# Side-chain changes in a nanobody designed against a cold-shock domain protein

The target is a cold-shock domain protein, a small β-barrel from a family that binds single-stranded nucleic acids.

Target sequence: MAAGTVKWFNAEKGFGFIEQDGGGADVFAHYSNIAAQGFRELLEGQKVNFDIAQGQKGPTAENIVPA

Starting nanobody (VHH): QVQLQESGGGLVQAGGSLRLSCAASGNIDSILINGWYRQAPGKERELVASILFVGDTDYADSVKGRFTISRDNAKNTVYLQMNSLKPEDTAVYYCAALGRAKATKDPYRPSAYQYWGQGTQVTVSS

The two are predicted to dock like this:
Amino acid sequence: MAAGTVKWFNAEKGFGFIEQDGGGADVFAHYSNIAAQGFRELLEGQKVNFDIAQGQKGPTAENIVPA
Amino acid sequence: QVQLQESGGGLVQAGGSLRLSCAASGNIDSILINGWYRQAPGKERELVASILFVGDTDYADSVKGRFTISRDNAKNTVYLQMNSLKPEDTAVYYCAALGRAKATKDPYRPSAYQYWGQGTQVTVSS
């Protein structure tokens, strides 16, 4: 479980990036990986916990929850 | 660096169909979004369709229901299937790609894309 802050999230397109606590590459966040019922979006500056999966196009956040 | 090569343009009668192809080579693992843009004479380049690497698609309102973007990851090729073509679709069509290092909050703008093909002419006669 990693922690970070939402760098930006485009709610219309359903994706954005998370800046990891302690450094590291920005992590891609897709709306389908937000672990919440209802409206799935993130807000710039929101603190989150998530799992990191290494995809073919770089790190992706899974199981994204409010910290 | 990424190189993009379009093909499939041409002359077609209104109501007809064309399929454009965009083959990518080079550092393709960095590509986050592929897109198709078009530019008609005297107009600004506009988004036609885009596809995110996880499969999400987006379309300009003027082409919804008529055009379909798709990607074949094994061939590193993005397609634009254009059906029910209208004279208003006449333009040079460009494929474009955005790498994750340059990703911004607004990936619709042409300025957000770092790699472009040479363009292919599509002409729809009435």
């Amino acid at each position: 479980m990693a922690a970070g802050t939402v760098k930006w999230f485009n709610a219309e397109k359903g994706f954005g990036f998370i800046e990891q606590d302690g450094g590291g590459a920005d992590v891609f966040a897709h709306y389908s990986n937000i672990a919440a019922q209802g409206f799935r979006e993130l807000l710039e500056g929101q603190k989150v916990n998530f799992d990191i999966a290494q995809g073919q196009k770089g790190p992706t956040a899974e199981n994204i929850v409010p910290a | 660096q990424v190189q993009l090569q379009e093909s499939g343009g041409g002359l077609v009668q209104a109501g007809g169909s064309l399929r454009l192809s965009c083959a990518a080579s080079g550092n393709i693992d960095s590509i986050l979004i592929n897109g198709w843009y078009r530019q008609a004479p005297g107009k600004e380049r506009e988004l036609v369709a885009s596809i995110l690497f996880v499969g999400d698609t987006d379309y300009a309102d003027s082409v919804k229901g008529r055009f379909t973007i798709s990607r074949d990851n094994a061939k590193n090729t993005v397609y634009l299937q254009m059906n029910s073509l209208k004279p208003e679709d006449t333009a040079v069509y460009y494929c474009a790609a955005l790498g994750r290092a340059k990703a911004t909050k607004d990936p619709y703008r042409p300025s957000a894309y770092q790699y472009w093909g040479q363009g292919t002419q599509v002409t729809v006669s009435s």

Numbering is sequential along each chain and follows no antibody scheme. The site is an aromatic strand surface, including target W8, F15, F17, F28 and H30, bordered by loops carrying K13, D26 and K57. All structures and binding effects described here come from prediction, not from laboratory measurement. Each mutant is built on and compared with the reference, the best design so far, initially the starting nanobody.

## 1. L52Y

L52Y likely disfavors complex formation strongly. Binder L52, in CDR2, rests against target F15, whereas the tyrosine mutant cannot be placed with confidence. The larger ring may not fit the space available.

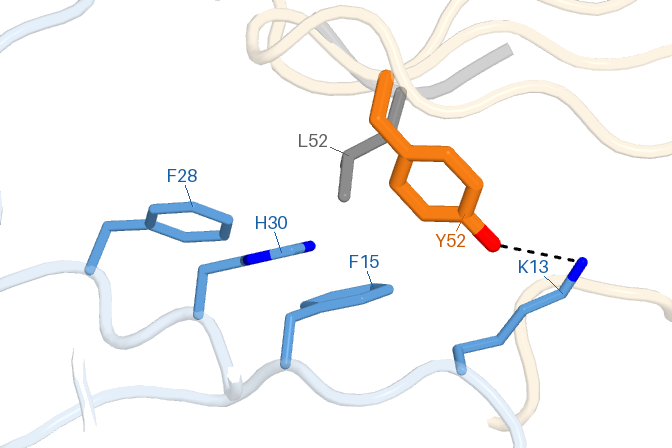
L52Y near target K13, F15, F28 and H30, with the old side chain gray, the new one orange and target residues blue. Here and below, any dashes link polar atoms that lie close in one sampled model; only those that persist from model to model count as bonds in the text.

## 2. L52R

In the L52R mutant, predicted binding is far weaker than in the reference. No reliable arrangement emerges, plausibly because a long, charged side chain is a poor substitute for leucine against target F15.

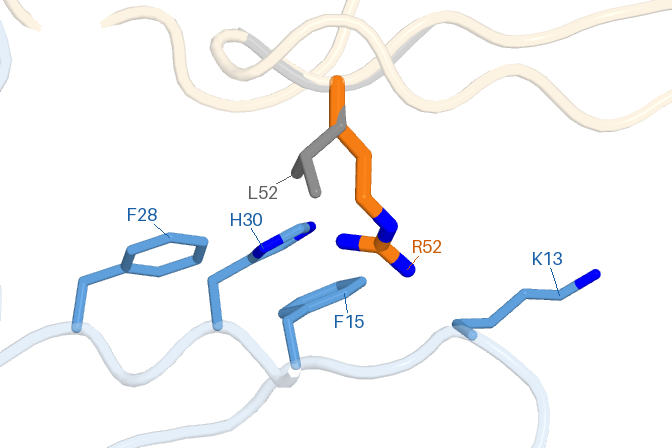
L52R, laid onto the earlier design's pose, with target K13, F15, F28 and H30.

## 3. Y108R

Predicted affinity after Y108R is essentially unchanged, and the change is not kept. In CDR3, tyrosine packing against target K13 gives way to a positive charge near that lysine. Binder R100 gains contact with target P59, which may offset some repulsion.

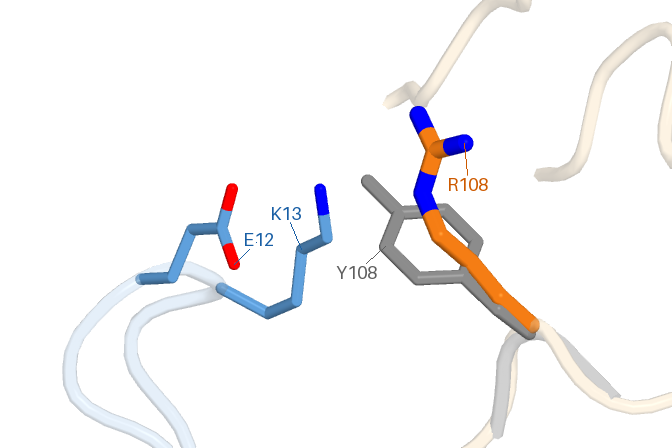
Y108R with target E12 and K13.

## 4. V54Y+P107V

V54Y+P107V likely makes the nanobody a tighter binder, and this mutant becomes the reference. In CDR2, V54 touches only target H30, while Y54 also reaches F28 and T60 and hydrogen-bonds to N33. In CDR3, V107 keeps proline's contact with target F15 and adds K13. Binder R100 shifts its packing from target K57 to P59, and binder A103 leaves target F17. The tyrosine's reach is a plausible cause of the gain, but neither change is tested alone.

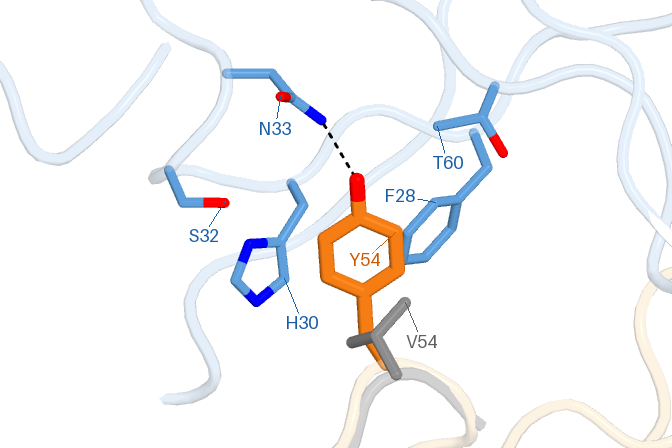
V54Y with target F28, H30, S32, N33 and T60.

## 5. R100F

With R100F, modelled binding deteriorates. The CDR3 arginine lies against target F17, G58 and P59 and hydrogen-bonds to the backbone of D26, K57 and P59. Phenylalanine contacts F17, F28 and K57 but cannot donate those bonds, which probably explains the decline. Binder I31 also loses its backbone bond to target K57.

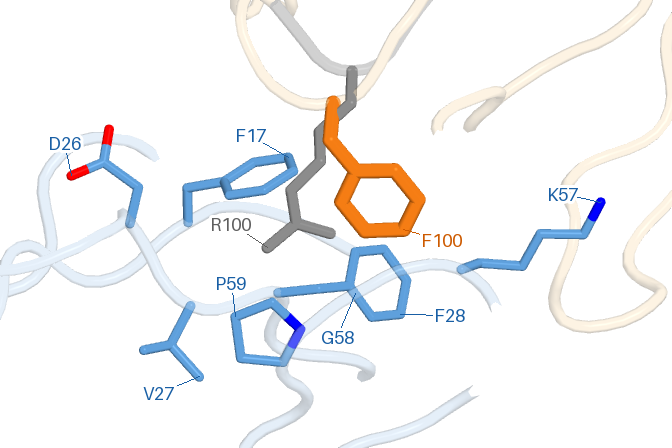
R100F with target F17, D26, F28, K57 and P59.

## 6. D56T

D56T is predicted to strongly disfavor complex formation. Binder D56, in CDR2, both touches and hydrogen-bonds to target H30, and the mutant has no dependable placement. Threonine may lack the reach or charge that suits this histidine.

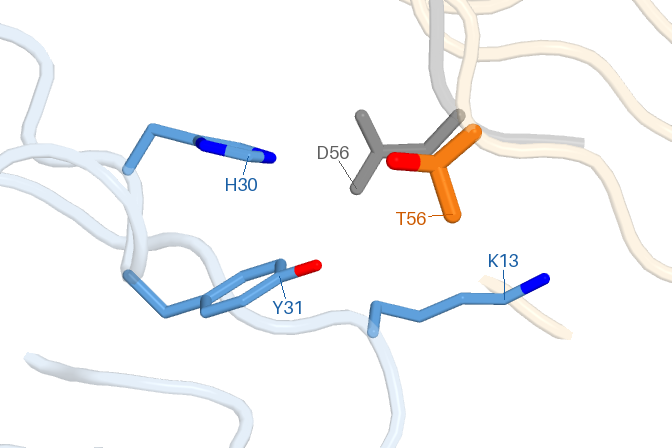
D56T with target K13, H30 and Y31.

## 7. R100G

In the R100G mutant, computed binding is weaker than in the reference. Glycine only grazes target F17, and arginine's bonds to the target backbone disappear. A new contact between binder V107 and target W8 apparently fails to compensate.

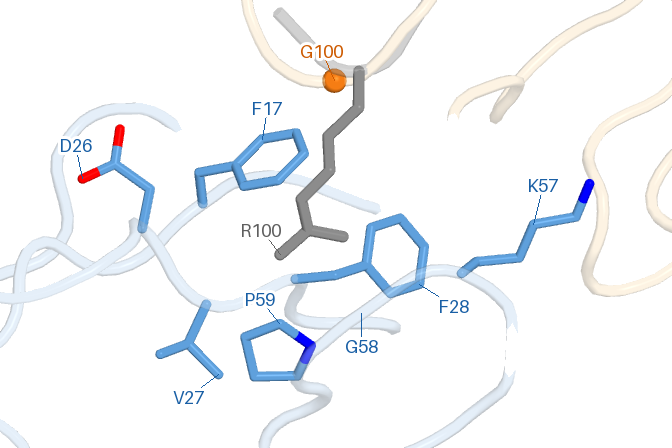
R100G with target F17, D26, K57, G58 and P59.

## 8. D106Y

Predicted affinity improves after D106Y, which joins V54Y+P107V in the reference. Neither residue at this CDR3 position contacts the target steadily. Binder R100 moves its packing from target P59 to K57, and binder I31 loses its backbone bond to K57. These shifts do not explain the gain.

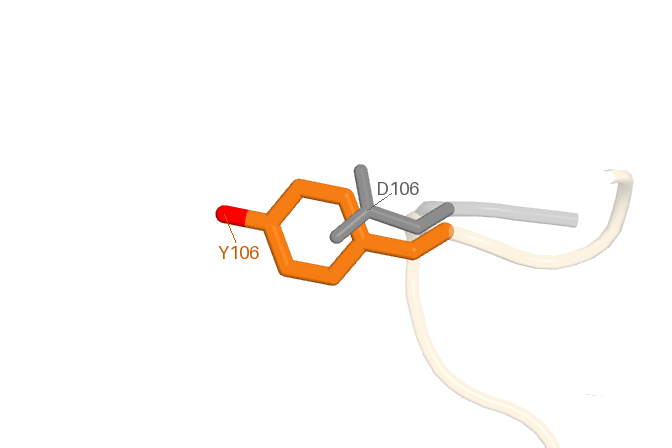
D106Y, with no target residue close enough to draw.

## 9. I28D

I28D likely makes binding neither tighter nor looser, so I28 stays. This CDR1 isoleucine makes a backbone hydrogen bond with target K57, while aspartate has no lasting contact, suggesting that the bond is dispensable.

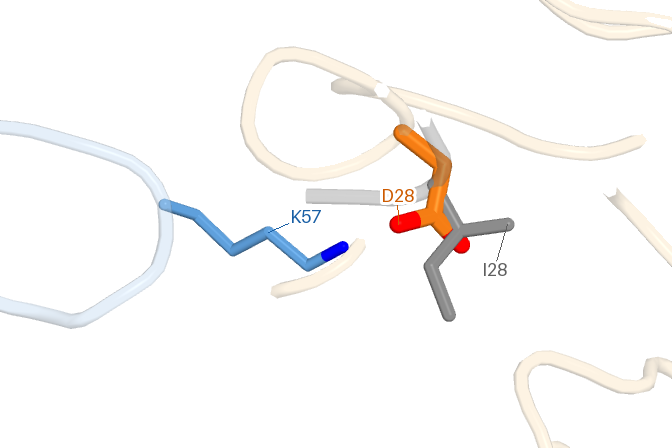
I28D with target K57.

## 10. G99L

With G99L, modelled binding improves, and the change is added to the reference. Neither residue holds a target contact, and neighboring binder R100 stops packing against target K57. The contacts do not account for the result, although replacing glycine might stiffen CDR3.

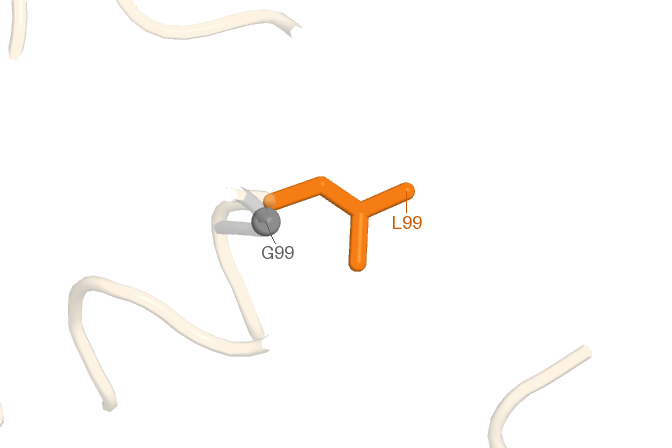
G99L, with no target residue near enough to show.

## 11. I28F+Y54S

I28F+Y54S likely disfavors complex formation by a wide margin. Binder F28 lacks isoleucine's backbone bond to target K57, and S54 gives up tyrosine's contacts with target F28, H30 and N33. Binder R71 approaches the like-charged target K57, and binder D29 loses packing against target Q56. Because position 28 tolerates aspartate, Y54S is the likelier cause, though it is not isolated.

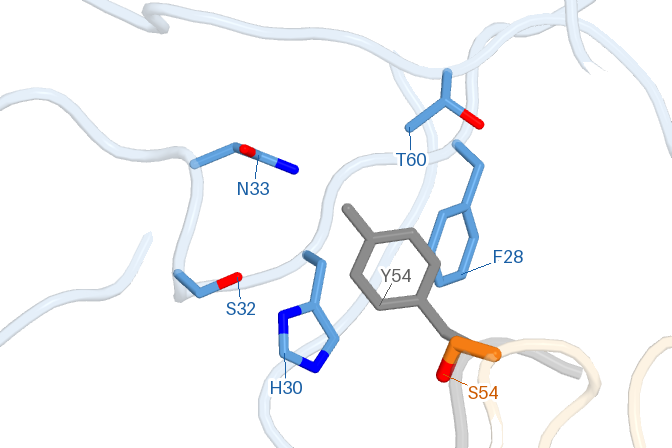
Y54S with target F28, H30, S32, N33 and T60.

## 12. D29Y+R100L

In the D29Y+R100L mutant, predicted binding is far weaker. In the reference, D29 of CDR1 touches and hydrogen-bonds to target Q56, while R100 bonds to the target backbone. The mutant yields no trustworthy binding geometry, and the effects of the two changes cannot be separated.

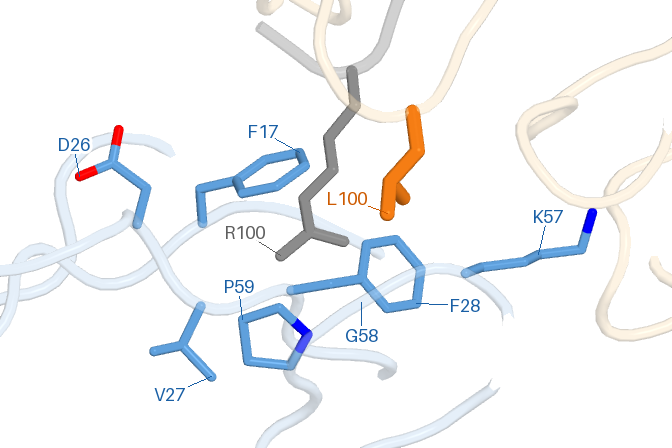
R100L with target F17, D26, K57, G58 and P59.

## 13. I33F+L52I

Expected affinity after I33F+L52I is greatly reduced. Binder I33, in CDR1, just brushes target F15, and F33 makes no stable contact. L52 touches both target F15 and F28 in the current reference, but I52 retains only F15. Isoleucine's different branching, the added bulk at position 33, or both may be responsible.

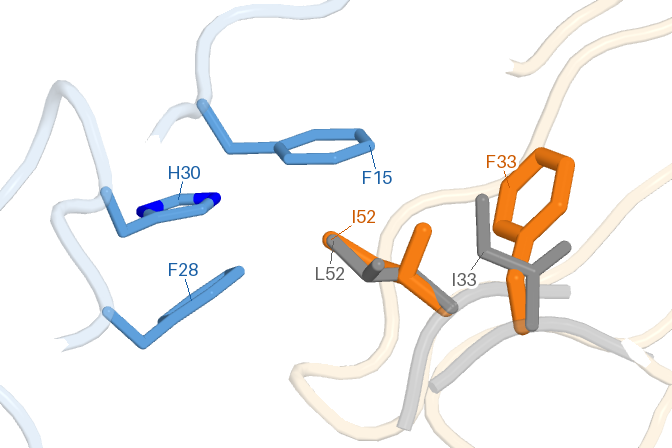
I33F+L52I with target F15, F28 and H30.

## 14. D56G

D56G likely makes the nanobody a much looser binder. Glycine loses the hydrogen bond and packing with target H30. Binder Y54 trades target H30 for K57, F53 trades target F28 for Q56, D29 loses packing with Q56, and I33 settles against F15. Together with D56T, this suggests that the aspartate holds CDR2 in position.

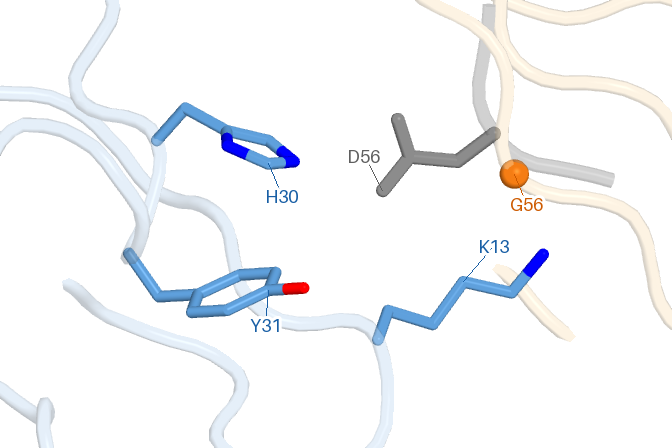
D56G with target K13, H30 and Y31.

## 15. Y54T+R100V

With Y54T+R100V, computed binding deteriorates sharply. T54 keeps target F28 but loses H30 and N33, while V100 touches target F17 and K57 without arginine's hydrogen bonds. Binder D29, L52 and D56 also lose packing, although I33 gains some against target F15. Both replacements seem too short to reach their predecessors' polar partners.

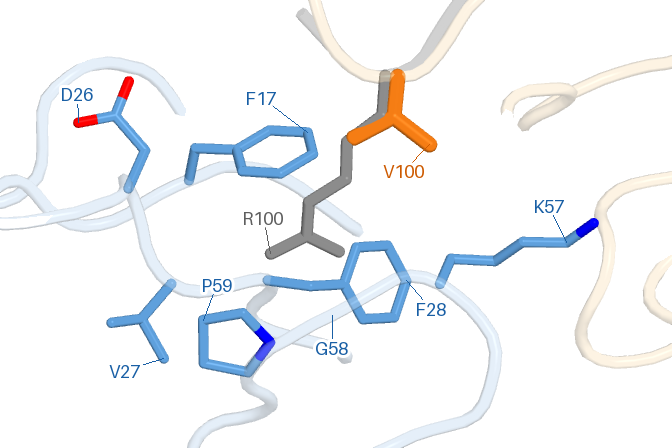
R100V with target F17, D26, K57, G58 and P59.

## 16. I28V+L52Y

I28V+L52Y likely disfavors complex formation severely. V28 preserves the backbone bond to target K57, while Y52 keeps target F15 but loses F28. Binder L32 moves from target F17 to F15, and the hydrogen bonds from binder Y54 to target N33 and binder D56 to target H30 vanish. Given the result of L52Y alone, the tyrosine probably displaces CDR2.

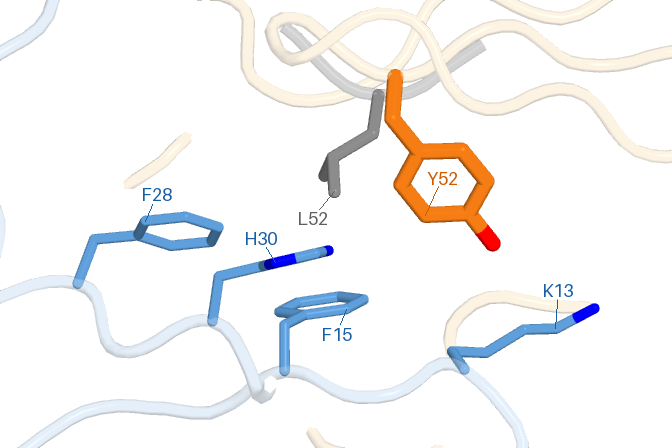
L52Y with target K13, F15, F28 and H30.

## 17. D58N

In the D58N mutant, predicted binding is about as strong as in the reference, which is retained. The CDR2 aspartate's salt bridge with target K13 becomes a hydrogen bond with packing, so a neutral polar partner appears sufficient.

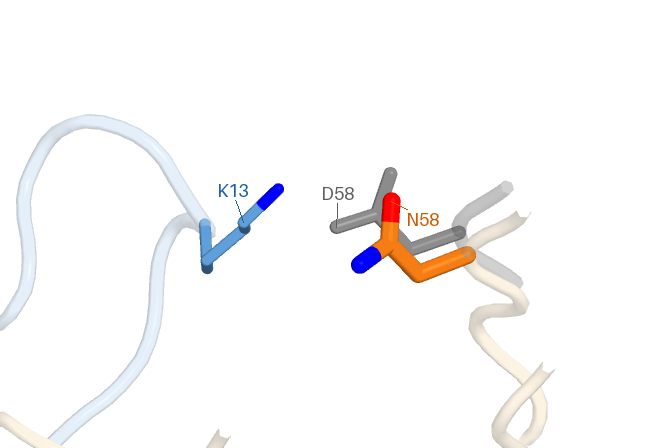
D58N with target K13.

## Final design and target preferences

The best design carries V54Y+G99L+D106Y+P107V. Its predicted binding is far better than that of the starting nanobody, and its interface is modelled with moderate confidence.

Final sequence: QVQLQESGGGLVQAGGSLRLSCAASGNIDSILINGWYRQAPGKERELVASILFYGDTDYADSVKGRFTISRDNAKNTVYLQMNSLKPEDTAVYYCAALLRAKATKYVYRPSAYQYWGQGTQVTVSS

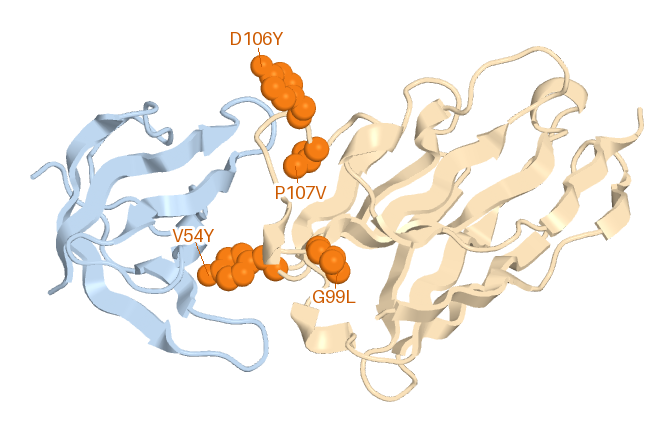
The final complex, with the target pale blue, the binder pale orange and side chains that differ from the start as orange spheres.

The predictions favor a binder that covers the aromatic surface with hydrophobic side chains and hydrogen-bonds around its edge. In CDR2, they favor leucine at 52 against target F15 and F28, tyrosine at 54 spanning F28, H30 and N33, and aspartate at 56 for H30, although position 54 is only varied alongside other changes. In CDR3, they favor arginine at 100, which lies against target F17 while bonding to the target backbone. Binder L32, F53 and V107 add further cover, but their individual contributions are untested.

Leucine at 99 and tyrosine at 106 improve predicted binding without steady target contact, while positions 28, 58 and 108 tolerate the single changes tried. The predictions argue against bulky or charged residues at 52, small residues at 54, removal of the aspartate at 56, and exchanging the hydrogen bonds of R100 for packing alone.